User: The target is thioredoxin, or possibly one domain of it, and the binder is a nanobody.
Target sequence: MRIEILGTGCPKCKKLEENAVKAVEELEHVEVVKVEDMDKILSYGVMMTPALAIDGKVVSSGKVADVEEIEKLIERAKKWGRGRN
Starting binder, numbered sequentially along the chain: QVQLQESGGGLVQAGGSLRLSCAASGNIDSIIRNGWYRQAPGKERELVASITSRGRTKYADSVKGRFTISRDNAKNTVYLQMNSLKPEDTAVYYCAAVRLIRISDNTYQILGYDYWGQGTQVTVSS

Predicted starting complex, target first:
């Protein structure tokens, strides 16, 4: 699983990063990536940062998702890979 | 590098209690989760309990209500309090750690339990 934090290092972007790192503490085989290049961020179709992507899909934008929200988004993403076969 | 050292195992009668300790040393700042695993002869190693850096705990169904995992951050030590022990709890108990590994300026990985202690024997007699 690949989790991407989309943002240029602003205070809200740093808070989202902190929340994401906490949300993955119970997981294994996870990569957390900071995407700070604006051209890359725009290529995701994101108009408002900070944003969060899971396995290439933007799941939150324009807000700082808290730890519990990110945990729920991760669980939904796991179902896409497993429950939709 | 992280080193983990277990202690507190031994022989105990059914219904008794033991407290296992796991002292961590080395580059411990990157540890995000500690776990206790056990392996009985002829069985696969199984998770007994885990605790995250934020203090979230998980337990195997077979030990819920009997075992408690805790951490003393000042001592860098994780404990497993085992109460109401049963013969089926007999196993070698291993402590383990999961790290958040920085692989570049902007990328972190969580692979799994990469660091293990040598194990401590727990034997519960009937």
């Amino acid at each position: 699983m690949r989790i991407e934090i989309l943002g240029t290092g602003c205070p809200k972007c740093k808070k989202l990063e902190e929340n994401a790192v906490k949300a993955v503490e119970e997981l294994e085989h996870v990569e957390v990536v900071k995407v700070e290049d604006m051209d890359k961020i725009l290529s995701y179709g994101v108009m408002m940062t900070p944003a969060l992507a899971i396995d290439g899909k933007v799941v939150s934008s324009g807000k700082v998702a808290d730890v519990e929200e990110i945990e729920k988004l991760i669980e939904r993403a796991k179902k896409w890979g497993r429950g939709r076969n | 590098q992280v080193q983990l050292q277990e202690s507190g195992g031994g022989l105990v009668q059914a219904g008794g209690s033991l407290r296992l300790s796991c002292a961590a040393s080395g580059n411990i700042d990157s540890i995000i989760r500690n776990g206790w695993y056990r392996q009985a002869p002829g069985k696969e190693r199984e998770l007994v309990a885990s605790i995250t850096s934020r203090g979230r705990t998980k337990y195997a169904d077979s030990v819920k209500g009997r075992f408690t995992i805790s951490r003393d951050n000042a001592k860098n030590t994780v404990y497993l309090q085992m109460n109401s022990l049963k013969p089926e709890d007999t196993a070698v108990y291993y402590c383990a750690a999961v790290r958040l590994i920085r692989i570049s300026d902007n990328t972190y990985q969580i692979l799994g339990y990469d660091y293990w202690g040598q194990g401590t024997q727990v034997t519960v007699s009937s």
The structures and outcomes discussed here are all computed, so any change in binding is predicted, not measured. The first design carries two changes, p.Thr52Ile in CDR2 and p.Ile110Val in CDR3. Does it bind the target less or more avidly than the starting design?

Expert: More avidly, by prediction, so both changes are carried forward. In the starting design, the binder's Thr52 hydrogen-bonds to the target's Glu25 and lies against Glu25 and Glu26. Ile52 gives up the hydrogen bond but keeps both neighbours. At 110, the backbone pairing with the target's His29 and Val30 survives, and Val110 touches Val30 as well as Val24. Some contacts elsewhere are lost, including the hydrogen bonds from Ser53 to Glu25 and from Gln109 to Glu31. A plausible reason for the gain is that nonpolar side chains suit these surfaces, but the two changes come together and neither can take the credit.

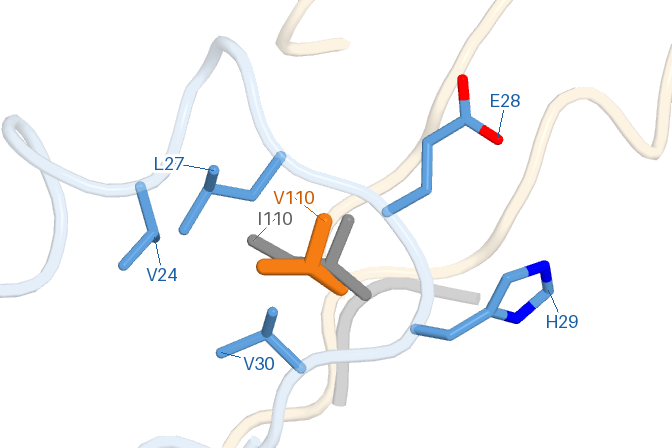
p.Ile110Val beside the target's Val24, Leu27, Glu28, His29 and Val30, with the old side chain in gray, the new one in orange and the target in blue. Only one of the repeated predictions is pictured each time, with dashes for its possible hydrogen bonds; some don't hold up in repeat predictions, and the text doesn't count them.

User: Next is p.Gln109Arg, in CDR3. What is the expected affinity change?

Expert: An increase, so Arg109 joins the best design so far. Before the change, Gln109 only grazes the target's Val30. Arg109 instead forms a salt bridge with the target's Glu31, and the binder's Thr107 now rests against Glu31 too. This is a single change, so the predicted gain belongs to it. The likely reason is charge: a positive side chain meets an acidic one.

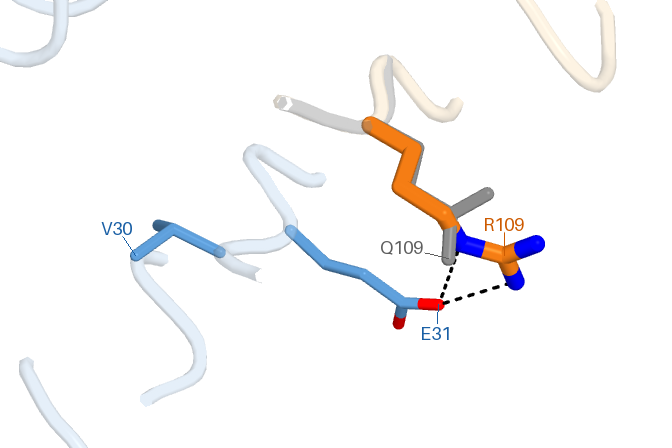
p.Gln109Arg beside the target's Val30 and Glu31.

User: We are deciding which designs to keep. Should the one with p.Arg33Glu in CDR1 and p.Leu111Thr in CDR3 bind worse than the best design so far?

Expert: Yes, far worse by prediction, and it is dropped. In the best design so far, the side chain of Arg33 hydrogen-bonds to the backbone of the target's Glu25, Glu26 and Leu27, lies against Glu26 and forms a salt bridge with Glu28. Leu111 pairs backbone to backbone with His29. With both changes, the model settles on no reliable placement, so there are no new contacts to read. Glu33 would put a negative charge among the target's acids, which probably hurts, though the pair doesn't isolate that effect from Thr111.

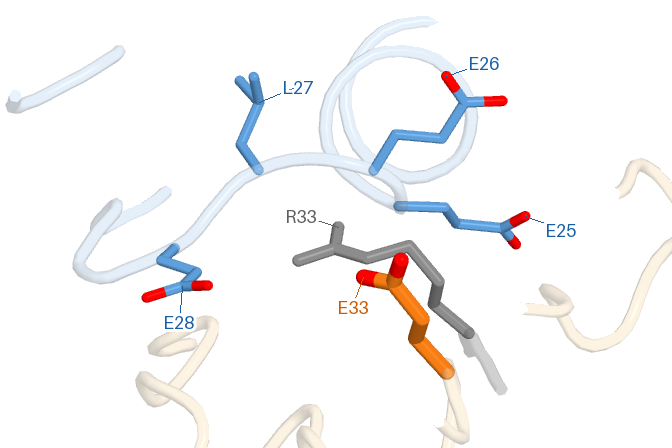
p.Arg33Glu beside the target's Glu25, Glu26, Leu27 and Glu28.

User: Take p.Arg33Asn in CDR1 with p.Tyr108Phe in CDR3. Is the binding less or more avid than that of the best design so far?

Expert: Far less avid, according to the prediction, so Arg33 and Tyr108 stay. Asn33 keeps only a hydrogen bond to the backbone of the target's Glu25; the salt bridge with Glu28 and the other contacts of Arg33 are gone. Phe108 still touches Val21 and pairs through its backbone with Val32, but it loses the hydrogen bond that Tyr108 makes to Glu17. Losing the positive charge at 33 is a likely part of the cost, but the share of each change is unknown.

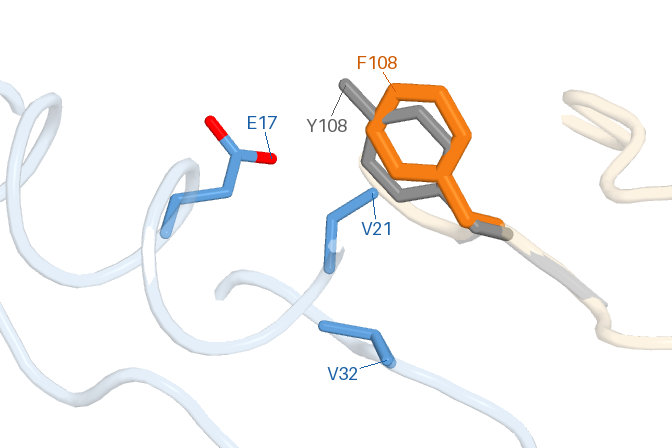
p.Tyr108Phe beside the target's Glu17, Val21 and Val32.

User: What affinity change is expected for p.Ile103Leu, in CDR3?

Expert: None to speak of, in the prediction, and Ile103 is retained. Ile103 makes only slight contact with the target's Glu31, and Leu103 does the same. The binder's Thr107 loses its own contact with Glu31, with no visible penalty. The two side chains are alike in size and polarity, and the position seems to carry little of the interface.

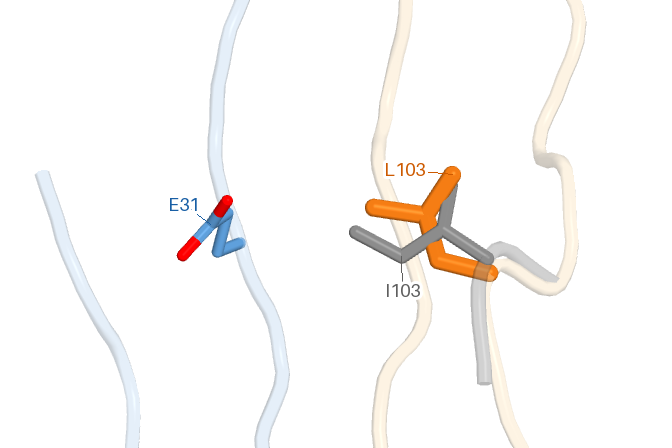
p.Ile103Leu beside the target's Glu31.

User: Now p.Thr107Met, also in CDR3. Should this design bind worse than the best design so far?

Expert: No, about the same by prediction, so the best design so far keeps Thr107. Thr107 rests against the target's Glu31, while Met107 reaches Val33 instead. One modest contact replaces another: the longer, nonpolar side chain finds a nonpolar neighbour but leaves the acidic one, which may be why the two balance.

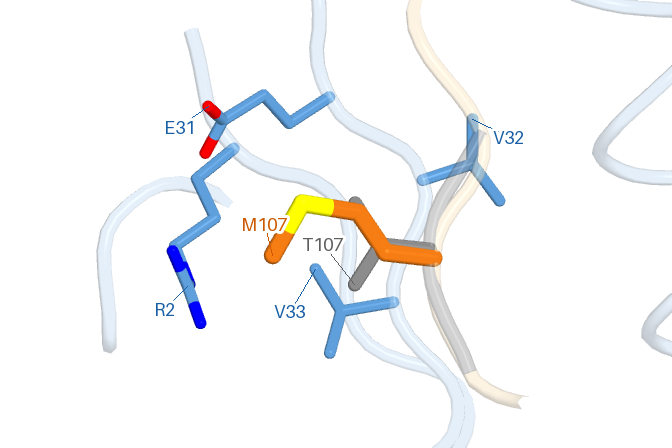
p.Thr107Met beside the target's Arg2, Glu31, Val32 and Val33.

User: Consider p.Ile52Tyr in CDR2 together with p.Asn106Tyr in CDR3. Less or more avid?

Expert: Far less avid, as predicted, and neither change is kept. Ile52 lies against the target's Glu25 and Glu26, and Asn106 pairs backbone to backbone with Lys34 while also touching it. The modelled variant has no dependable position on the target, so its contacts can't explain the drop. Both changes bring in a large aromatic ring, and this design alone can't say which one does the harm.

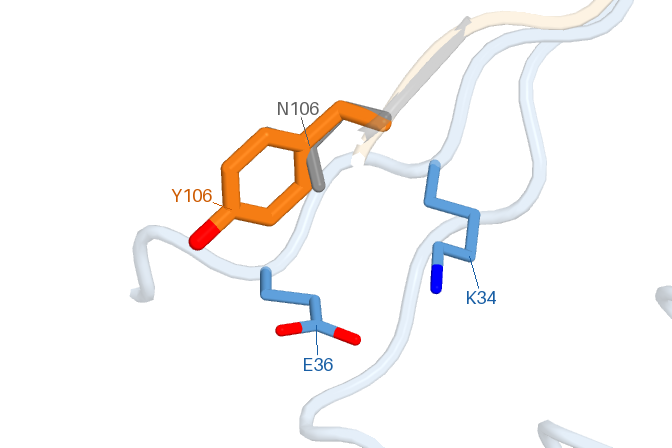
p.Asn106Tyr beside the target's Lys34 and Glu36.

User: What is the expected affinity change for p.Arg54Leu in CDR2 with p.Gly112Ser in CDR3?

Expert: A large decrease, so both original residues remain. Arg54 is busy in the best design so far: its side chain hydrogen-bonds to the backbone of the target's Lys22 and forms salt bridges with Glu25 and Glu71, and its own backbone hydrogen-bonds to Glu25. Gly112 only skims Glu28 and His29. The variant's pose is too uncertain to compare. Leucine can't form those salt bridges, which probably matters, but Ser112 may contribute to the loss.

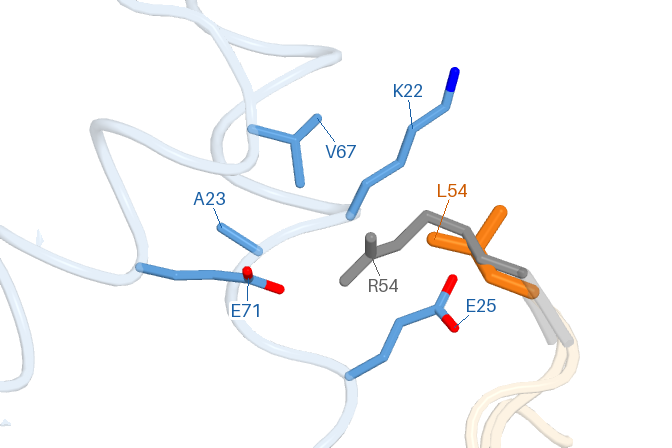
p.Arg54Leu beside the target's Lys22, Ala23, Glu25, Val67 and Glu71.

User: And p.Ile103Arg with p.Gly112His, both in CDR3: should this design bind worse than the best design so far?

Expert: Yes, far worse in the prediction, and it is set aside. Ile103 has its slight contact with the target's Glu31, and Gly112 has its light touch on Glu28 and His29. Again no trustworthy pose emerges, so the contacts don't explain the result. One possibility is that a bulky side chain at 112 crowds the loop against the target, but Arg103 is not cleared.

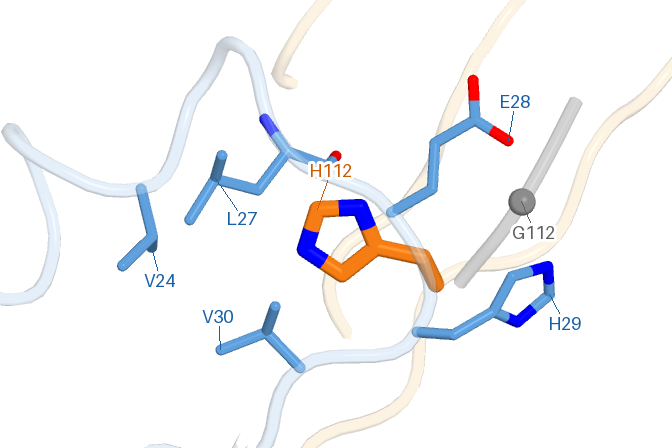
p.Gly112His laid onto the earlier design's pose, beside the target's Val24, Leu27, Glu28, His29 and Val30.

User: Next, p.Ser53Lys in CDR2 and p.Leu111Asn in CDR3. Is this design less or more avid?

Expert: More avid, by prediction, and both changes are carried forward. Lys53 touches the target's Glu25 as lightly as Ser53 does, and Asn111 keeps the backbone pairing with His29. Around them, the binder's Arg54 now lies against Glu25 and Arg109 against Glu31, while Val110 loses its side-chain contacts with Val24 and Val30. The contacts don't clearly account for the gain. Added positive charge near an acidic patch may help, but the pair leaves the credit shared.

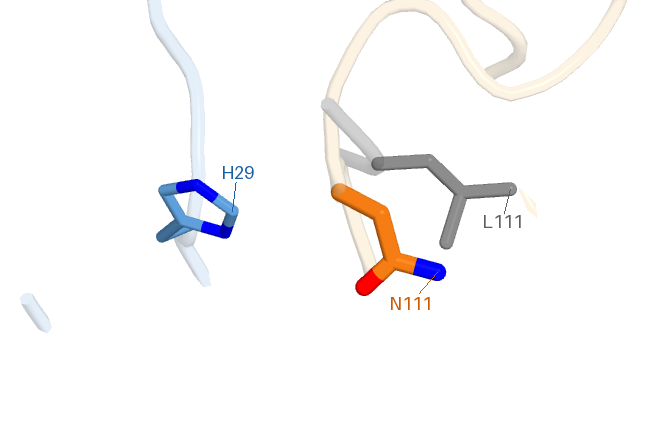
p.Leu111Asn beside the target's His29.

User: Starting from that design, what affinity change is expected for p.Arg33Gln in CDR1 with p.Asn111Ala in CDR3?

Expert: A large decrease, on the prediction, so Arg33 and Asn111 stay. Gln33 keeps a hydrogen bond to the backbone of the target's Glu25 but loses the bonds to Glu26 and Leu27 and the salt bridge with Glu28. Ala111 no longer pairs with His29. Val110 regains contacts with Val24 and Val30, yet that doesn't rescue the design. Gln33 is polar but uncharged, so the missing charge is a likely factor, alongside the lost pairing at 111.

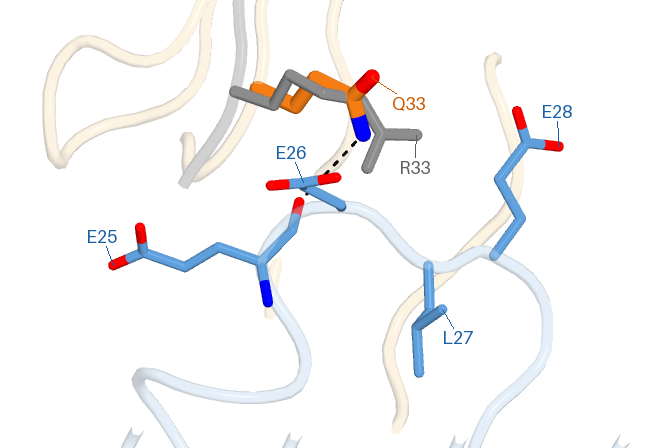
p.Arg33Gln beside the target's Glu25, Glu26, Leu27 and Glu28.

User: Now p.Asn106Tyr in CDR3, this time alone. Should it bind worse than the best design so far?

Expert: No, about the same by prediction, and Asn106 is kept. The backbone pairing with the target's Lys34 is unchanged, and Tyr106 also lies against Lys34 and Glu36. Those extra contacts bring no predicted gain, perhaps because the backbone does the main work here. The result also casts suspicion on p.Ile52Tyr in the earlier pair, although positions 53 and 111 have changed since then.

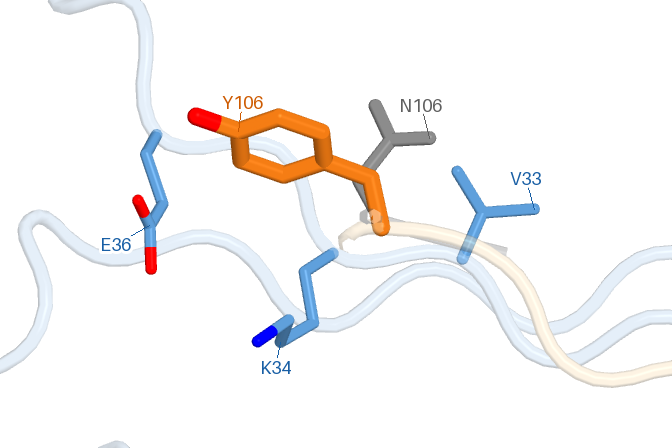
p.Asn106Tyr beside the target's Val33, Lys34 and Glu36.

User: Is the design with p.Ile52Leu in CDR2 and p.Gly112Tyr in CDR3 less or more avid?

Expert: Far less avid, in the prediction, so Ile52 and Gly112 remain. Ile52 rests against the target's Glu25 and Glu26, and Gly112 lightly touches Glu28. The model finds no convincing placement for the variant. Leucine resembles isoleucine in size and polarity, whereas tyrosine is far larger than glycine, so Tyr112 is the likelier culprit. That remains an inference, since the changes aren't separated.

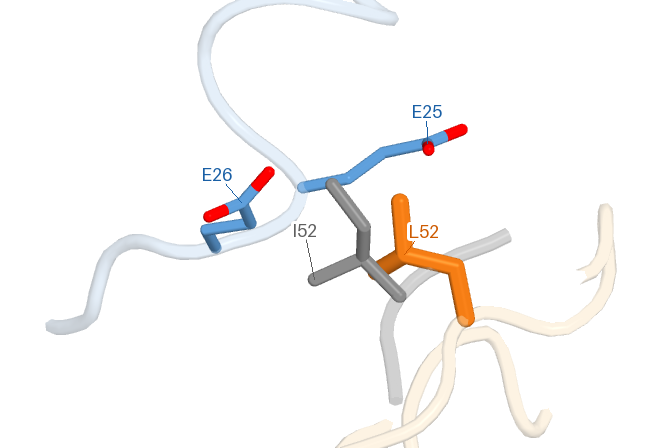
p.Ile52Leu beside the target's Glu25 and Glu26.

User: What is the expected affinity change for p.Asn106Asp with p.Tyr108Trp, both in CDR3?

Expert: None to speak of, by prediction, and the best design so far stands. Asp106 keeps the backbone pairing with the target's Lys34 and rests against it. Trp108 keeps the pairing with Val32 and loses the hydrogen bond to Glu17, but its side chain lies against Val21 and Val32. Contact between the large aromatic ring and the valines may make up for the lost hydrogen bond.

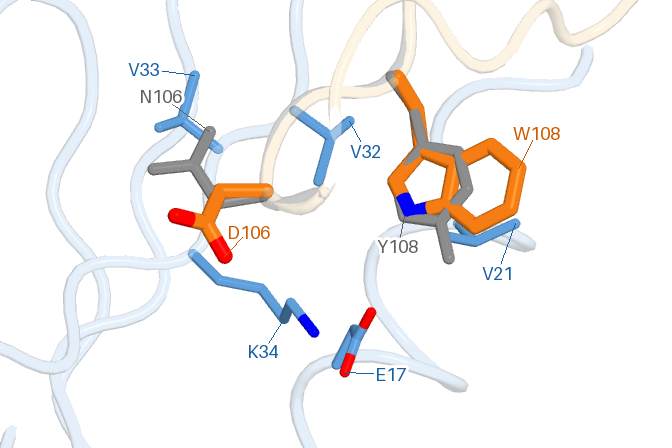
p.Tyr108Trp and p.Asn106Asp beside the target's Glu17, Val21, Val32, Val33 and Lys34.

User: Take p.Lys58Arg, in CDR2. Should this design bind worse than the best design so far?

Expert: No, about the same in the prediction, so Lys58 is retained. Lys58 forms a salt bridge with the target's Glu26. Arg58 forms it too and also lies against that residue. The positive charge is what the two have in common, and it is probably what counts here.

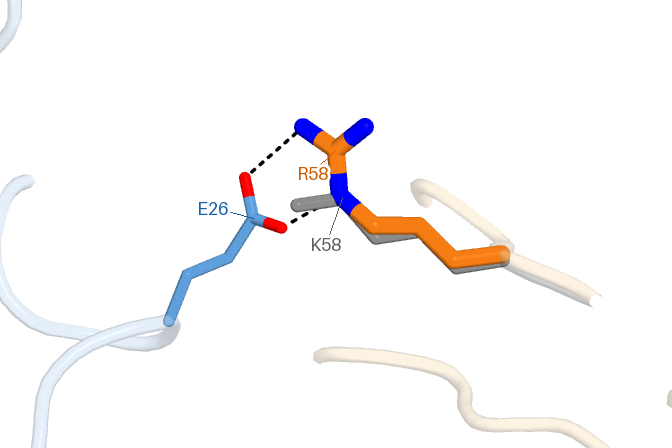
p.Lys58Arg beside the target's Glu26.

User: Next, p.Arg54Tyr and p.Arg56Lys, both in CDR2. Less or more avid?

Expert: Less avid, by prediction, and both arginines stay. Tyr54 touches only the target's Lys22, losing the salt bridges with Glu25 and Glu71 that Arg54 makes. Lys56 keeps its contact and salt bridge with Glu26 but loses the one with Glu71. A new hydrogen bond from the backbone of Lys53 to Glu25 doesn't make up the difference. Reduced charge pairing is the likely reason, with most of the visible loss at 54, though the changes are not tested apart.

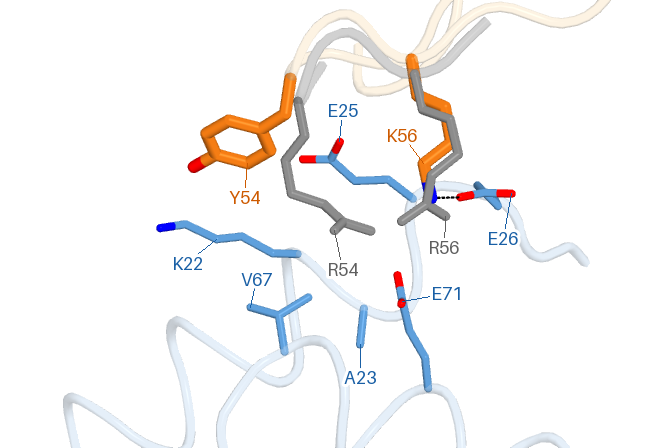
p.Arg54Tyr and p.Arg56Lys beside the target's Lys22, Ala23, Glu25, Glu26, Val67 and Glu71.

User: What affinity change is expected for p.Ile103Gln, in CDR3?

Expert: None to speak of, again by prediction, and Ile103 stays. Gln103 touches the target's Glu31 as slightly as Ile103 does. A polar side chain does no better or worse than a nonpolar one, which fits a position at the margin of the interface.

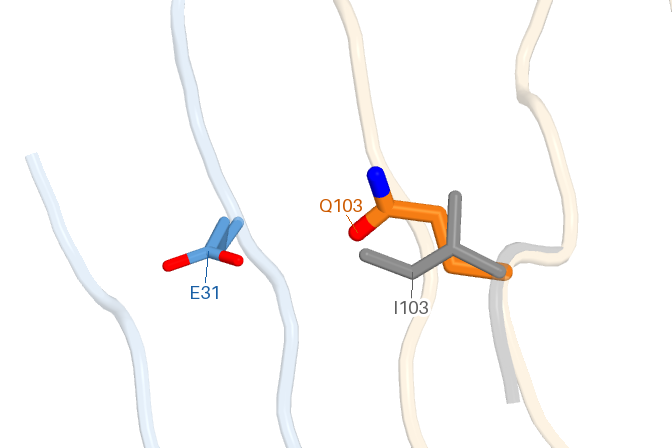
p.Ile103Gln beside the target's Glu31.

User: Which design is best overall, and what does this target want from a binder?

Expert: The best is the design carrying p.Thr52Ile, p.Ser53Lys, p.Gln109Arg, p.Ile110Val and p.Leu111Asn, predicted to bind far better than the starting design.
Best design: QVQLQESGGGLVQAGGSLRLSCAASGNIDSIIRNGWYRQAPGKERELVASIIKRGRTKYADSVKGRFTISRDNAKNTVYLQMNSLKPEDTAVYYCAAVRLIRISDNTYRVNGYDYWGQGTQVTVSS

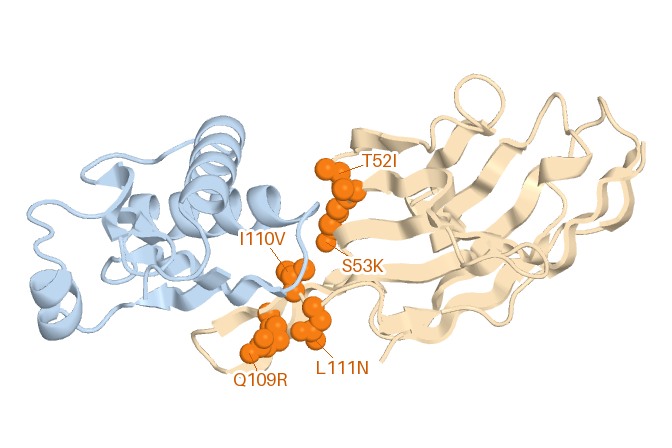
The whole final complex, with the target in pale blue, the binder in pale orange and the side chains that differ from the start as orange spheres.

The predictions favor a binder that answers the target's acidic surface with positive charge. Arg33 reaches Glu28 and the backbone of residues 25 to 27; Arg54 and Arg56 serve Glu25, Glu26 and Glu71; Lys58 holds Glu26, where arginine does equally well; and Arg109 pairs with Glu31. Only at 109 is the benefit of adding charge isolated. Every loss of Arg33 or Arg54 is predicted to hurt, but always in company with another change.

The second need is an edge of CDR3 that pairs with the target's strand through the backbone, from 106 to 111. Side chains at 106 can vary, since tyrosine alone is neutral. At 108 an aromatic residue that touches the valines fits the predictions, with tyrosine or tryptophan the safer choices. At 110 valine is in the best design, and at 111 asparagine keeps the pairing that alanine loses.

Ile52 suits the patch by Glu25 and Glu26, though its replacements are tested only in pairs. Gly112 is best left alone: serine, histidine and tyrosine each appear in a design predicted to be far worse, again never by themselves. Positions 103 and 107 offer little leverage, as their single changes are all neutral. What to avoid, then, is giving up positive charge at 33 or 54, placing negative charge at 33, and adding a side chain at 112.